User: The target is a SecDF P1 head subdomain domain-containing protein from Gammaproteobacteria: MKRSIPFLFASLLAACAGEPPTIPQHSFDVHTLAERPSASTRTLADPQGKAVLVTTQPTLTQHDVQQAQLASVADGKPAVQVQFTPDASLRLAHLTREAQGKALAVVIDGQLRLLPKVDHPLTDGRVLLQGFASQVEAETLVRRLNELRDVPVQPEQKSGGQP

The starting minibinder is: SIRSSEYTDKNGTEYEILVSKDGKYLWVAIYDDETKELYVVKYDLKTKKILKVKLYLFLNGVYPKRKYDGKELKLFYKIIKAVIKKFGL

Where do they meet?

Model: The binder's strands lie against a helical stretch of the target, from Pro86 to Glu98. There the target offers nonpolar surface at Pro86, Leu90 and Leu95, alongside His94 and the charged Asp87, Arg91 and Arg97. All structures and outcomes here are computed, and none is confirmed by experiment.

User: The first step is Y31N, where binder Tyr31 rests against target His94. Does the binder become less sticky?

Model: Yes, it is predicted to be far less sticky, and no reliable binding position emerges. Asparagine probably cannot replace the broad aromatic face that tyrosine offers the histidine.

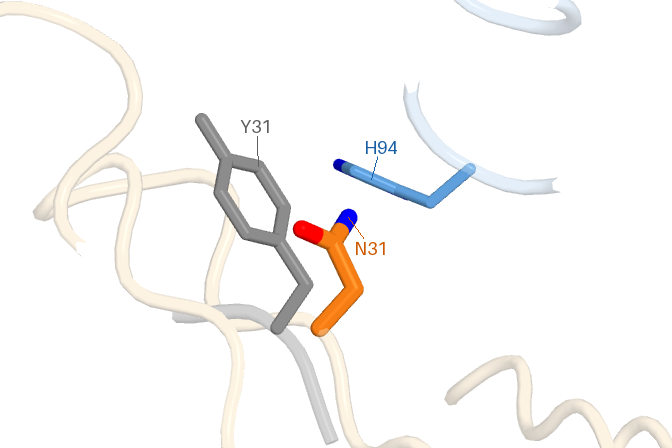
Y31N beside target His94, with the old side chain gray, the new one orange and target residues blue. Dashes in these pictures mark polar contacts in a single prediction; a bond that most other predictions lack is treated as absent in the text.

User: In I2V/L18F/F58D, binder Ile2 and Leu18 start against target Pro86, Leu18 also meets target Leu90, and Phe58 covers target His94, Leu95 and Glu98. Should this bind worse than the current lead?

Model: Yes, far worse in the prediction, with no trustworthy placement. Aspartate may lose the ring's packing and repel target Glu98, though any of the three mutations could contribute.

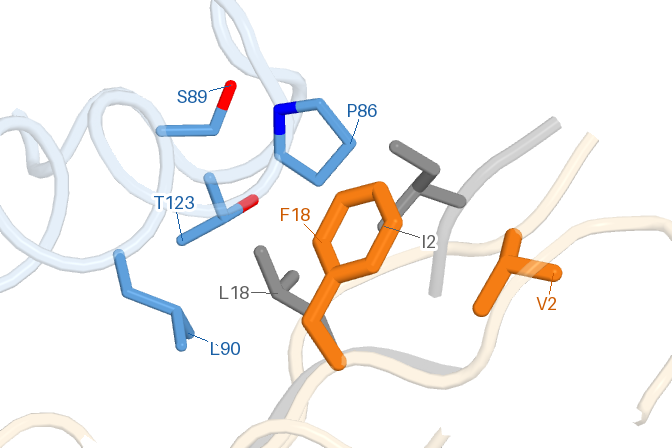
L18F and I2V with target Pro86, Ser89, Leu90 and Thr123.

User: Binder Ala29 touches target Leu90, Tyr31 meets target His94, and Lys52 has no regular partner. After A29I/Y31H/K52L, does binding go down?

Model: Yes, predicted binding drops sharply, leaving the complex uncertain. Isoleucine may crowd target Leu90, and histidine may be a poor substitute for the larger ring.

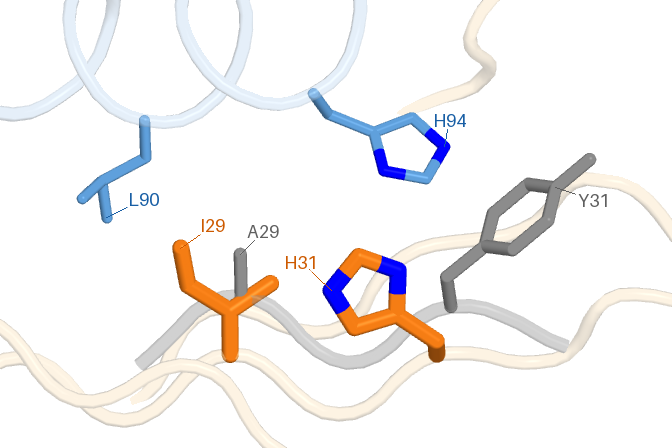
Y31H and A29I with target Leu90 and His94.

User: Binder Trp27 lies on target Pro86 and Ala29 on target Leu90, while Tyr63 grazes target Gln57. W27I/A29L/Y63F would impair recognition. True?

Model: True, modelled recognition is severely impaired, without a dependable pose. Enlarging Ala29 is again a suspect, but so is losing the tryptophan ring or the tyrosine hydroxyl.

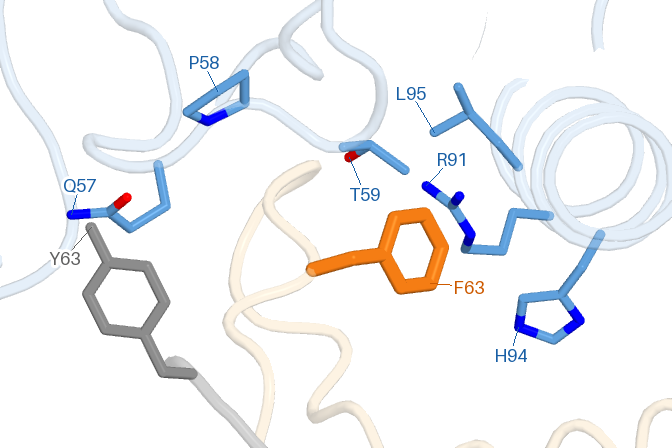
Y63F laid onto the earlier pose, near target Gln57, Arg91, His94 and Leu95.

User: Binder Glu16 touches target Leu90 and forms a salt bridge with target Arg97. Lys42 has no lasting contact, and Gly61 brushes target Gln57. Is E16H/K42F/G61S less sticky?

Model: Yes, it is expected to be much less sticky. Binder His16 meets target Leu90 and Ala93, while Phe42 and Ser61 find no stable partners. The binder shifts, and its Tyr56 loses a hydrogen bond to target Arg91. Losing both that bond and the salt bridge plausibly contributes.

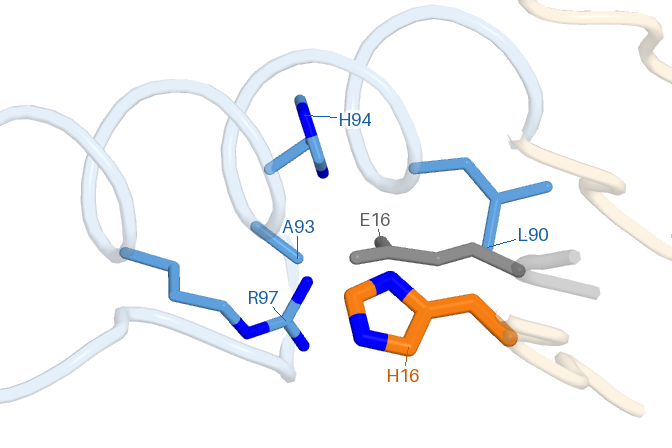
E16H with target Leu90, Ala93, His94 and Arg97.

User: Binder Tyr7 makes no consistent contact, while Gly61 and Val62 skim target Gln57. Should Y7F/G61N/V62T bind worse?

Model: Yes, it is predicted to bind worse than the current lead. Binder Asn61 touches target Thr59 and hydrogen-bonds to target Arg91, but the pose moves and Tyr56 loses its bond to that arginine. The exchange may be unfavorable.

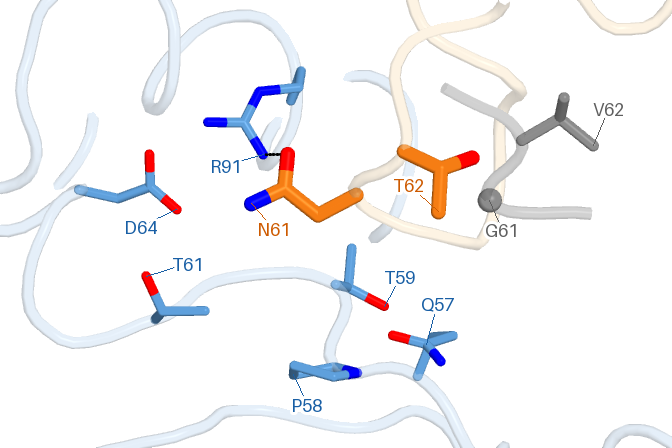
G61N and V62T near target Gln57, Thr59 and Arg91, with the old binder laid onto the new pose.

User: Binder Ser4, Asn60 and Gly61 lightly touch target Thr123, Ser40 and Gln57, respectively. Does binding fall after S4L/N60L/G61L?

Model: Yes, computed binding falls steeply, and the binder's placement is unresolved. Asparagine and glycine often suit tight turns, so two leucines may distort this loop.

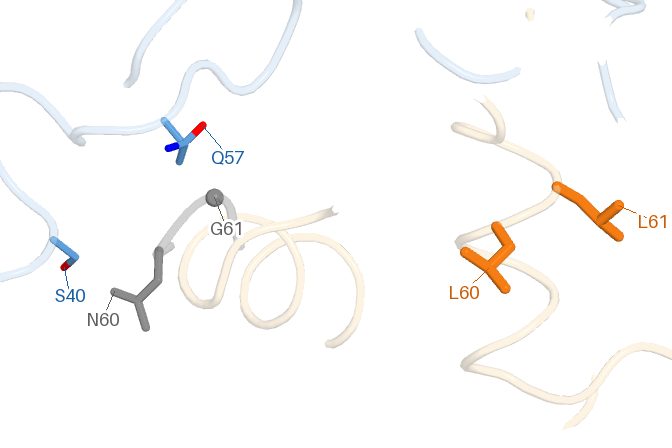
N60L and G61L laid onto the earlier pose, with target Ser40 and Gln57.

User: Binder Glu16 meets target Leu90 and Arg97, Ile30 has no regular contact, and Phe58 covers target His94, Leu95 and Glu98. E16D/I30V/F58K would impair recognition. True?

Model: True, predicted recognition suffers. Binder Asp16 keeps the salt bridge, and Lys58 gains one with target Glu98 but leaves target Leu95. The pose shifts, again breaking the bond from Tyr56 to target Arg91. A new charge pair apparently cannot repay these losses.

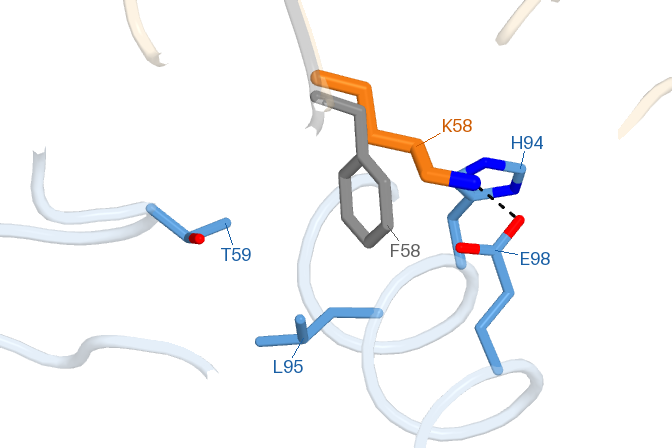
F58K with target Thr59, His94, Leu95 and Glu98.

User: Binder Tyr56 hydrogen-bonds to target Asp87 and Arg91 and leans on the arginine. Does Y56E make the binder less sticky?

Model: Yes, far less sticky by prediction, with no credible pose. Glutamate could in principle pair with arginine, but it lacks tyrosine's ring and reach, and may repel target Asp87. The starting design remains the current lead.

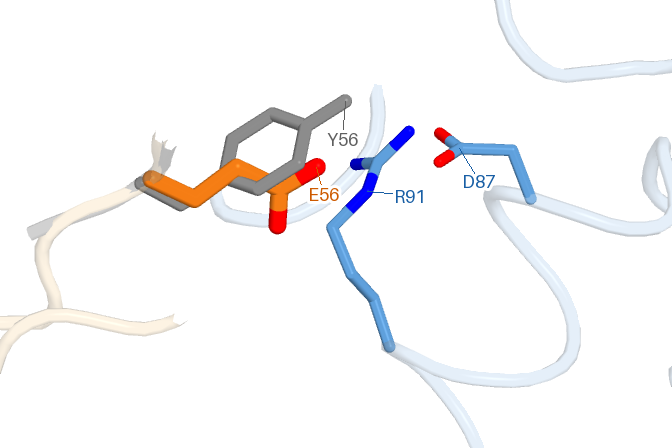
Y56E laid onto the earlier pose, with target Asp87 and Arg91.

User: Binder Glu6 forms a salt bridge with target Arg97, while Tyr7 and Pro64 lack stable contacts. Should E6K/Y7L/P64H bind worse?

Model: No, it is predicted to bind far better, and it becomes the current lead. Binder Lys6 lies against target Arg97 despite their like charges, His64 grazes target Gln57, and Leu7 has no regular partner. The binder repositions, bringing its Tyr56 against target Asp87 and its Tyr63 against target Arg91, with a hydrogen bond to that arginine's backbone. This new seating may explain the gain, but no single mutation can take the credit.

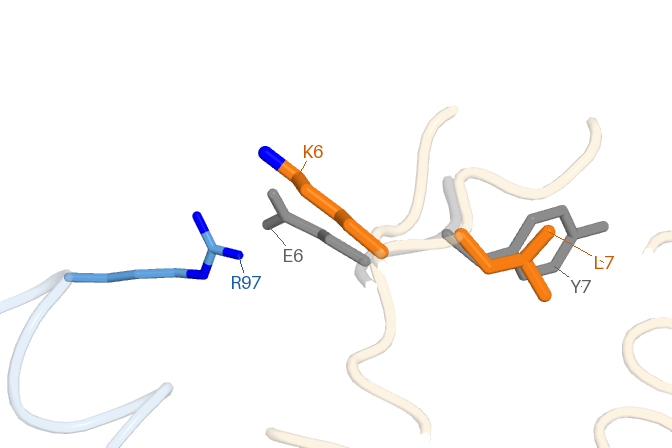
E6K and Y7L with target Arg97, the old binder laid onto the new pose.

User: In this lead, binder Leu38 meets target Arg91, Lys54 brushes target Asp87, and Phe58 covers target His94 and Leu95. Does binding go down after L38W/K54R/F58Q?

Model: Yes, modelled binding goes down greatly, and no convincing complex forms. Tryptophan may crowd the arginine, and removing Phe58 again accompanies a loss, suggesting its ring matters.

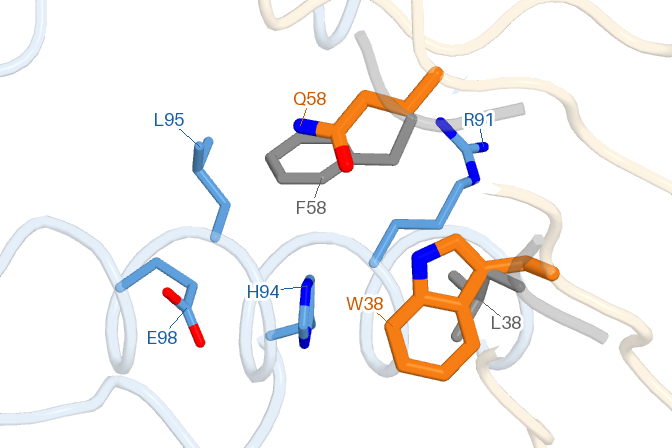
F58Q and L38W with target Arg91, His94, Leu95 and Glu98.

User: Binder Leu18 touches target Pro86 and Leu90, Tyr31 meets target His94, and Lys65 has no lasting contact. L18V/Y31D/K65E would impair recognition. True?

Model: True, recognition is expected to weaken. Binder Val18 keeps only target Leu90, and Asp31 hydrogen-bonds to target His94 but approaches the like charge of target Glu98. As the pose shifts, binder Ile2 gains contacts while Glu16 loses its salt bridge. Repulsion and lost interactions probably outweigh the gains.

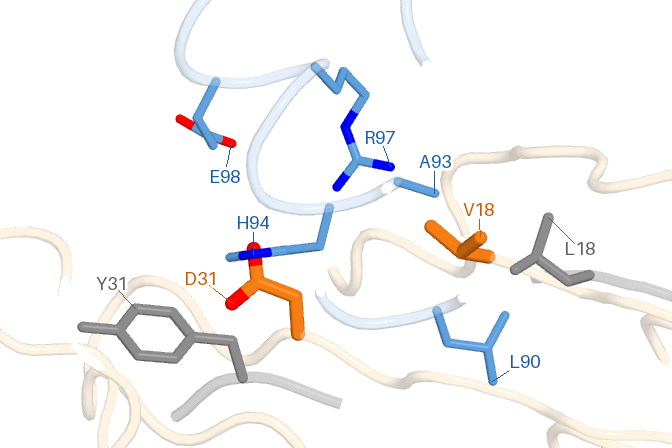
L18V and Y31D near target Leu90, His94 and Glu98, with the old binder laid onto the new pose.

User: Binder Ile2 now skims target Gln83, Glu16 meets target Ala93 and Arg97, and Leu38 rests on target Arg91. Is I2W/E16D/L38E less sticky?

Model: No, it is predicted to be about equally sticky, so the current lead stays. Binder Trp2 spreads over target Gln66, Gln83, Thr85 and Pro86, Asp16 retains the salt bridge, and Glu38 hydrogen-bonds to target His94. Elsewhere, binder Lys54 pairs with target Asp87, but Tyr63 lets go of target Leu95. Gains and losses seem to cancel.

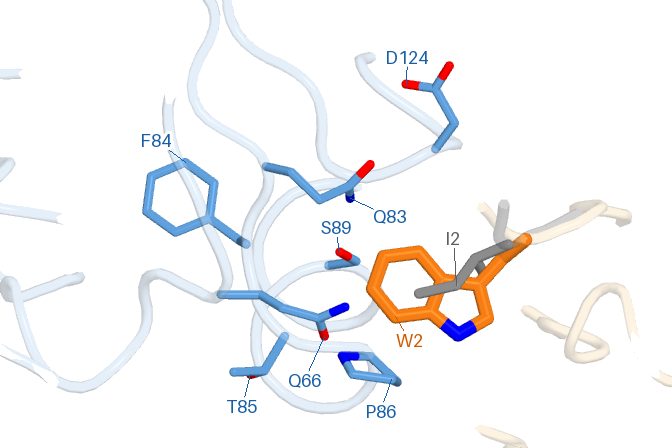
I2W with target Gln66, Gln83, Thr85 and Pro86.

User: Binder Lys52 has no regular partner, while Lys54 and His64 just reach target Asp87 and Gln57, respectively. Should K52E/K54I/H64K bind worse?

Model: No, computed binding is about the same, and the mutations are not kept. Contacts at all three positions stay marginal or absent, which may explain the tolerance.

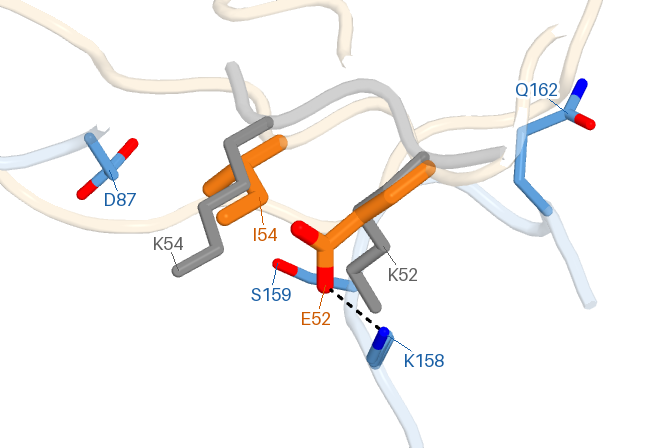
K54I and K52E with target Asp87, Lys158, Ser159 and Gln162.

User: H64E changes only binder His64, which brushes target Gln57. Does binding go down?

Model: No, predicted binding goes up instead, making this the current lead. Binder Glu64 has no stable target contact. The pose shifts so that binder Ile2 meets target Ser89, Leu90 and Ala93, while Lys6 leaves target Arg97 and Ser4 and Leu18 lose some packing. The benefit appears indirect, since the glutamate's own contacts do not explain it.

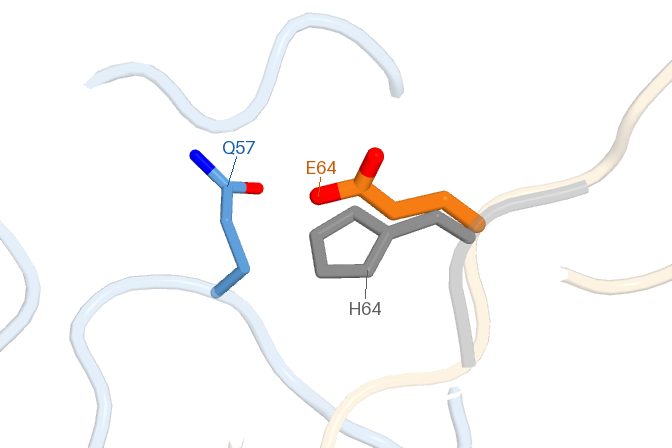
H64E with target Gln57.

User: Which design is best overall?

Model: The one carrying E6K/Y7L/P64E, which has a confidently modelled interface and is predicted to bind far better than the start: SIRSSKLTDKNGTEYEILVSKDGKYLWVAIYDDETKELYVVKYDLKTKKILKVKLYLFLNGVYEKRKYDGKELKLFYKIIKAVIKKFGL

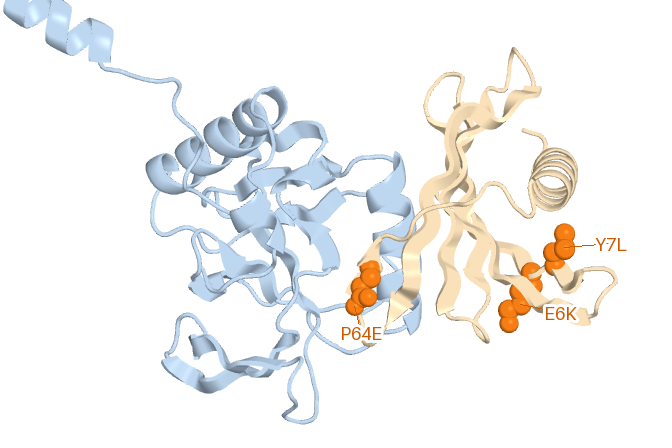
The final complex, with the target pale blue, the binder pale orange and side chains that differ from the start as orange spheres.

User: What does this target want from a binder?

Model: The predictions favor aromatic side chains along the target helix. Single mutations support binder Tyr31 against target His94, and Tyr56 against target Asp87 and Arg91. Less directly, the evidence favors binder Phe58 over target His94 and Leu95, and Tyr63 hydrogen-bonding to target His94 and the backbone of target Arg91 and Leu95.

Around these, the best design has nonpolar binder residues: Ile2 and a small Ala29 at target Leu90, Leu18 at target Ala93, and Trp27 at target Pro86. Binder Glu16 supplies an acid for target Arg97, and the Gly61 backbone bonds to target Thr32 and Thr59. Glutamate is favored over histidine at binder position 64, so residues outside the contact surface deserve attention too.

The predictions argue against trading the central rings for polar or charged side chains, even when a new hydrogen bond or salt bridge forms. Enlarging binder Ala29 or replacing Gly61 also looks risky, though those mutations appear only in combinations.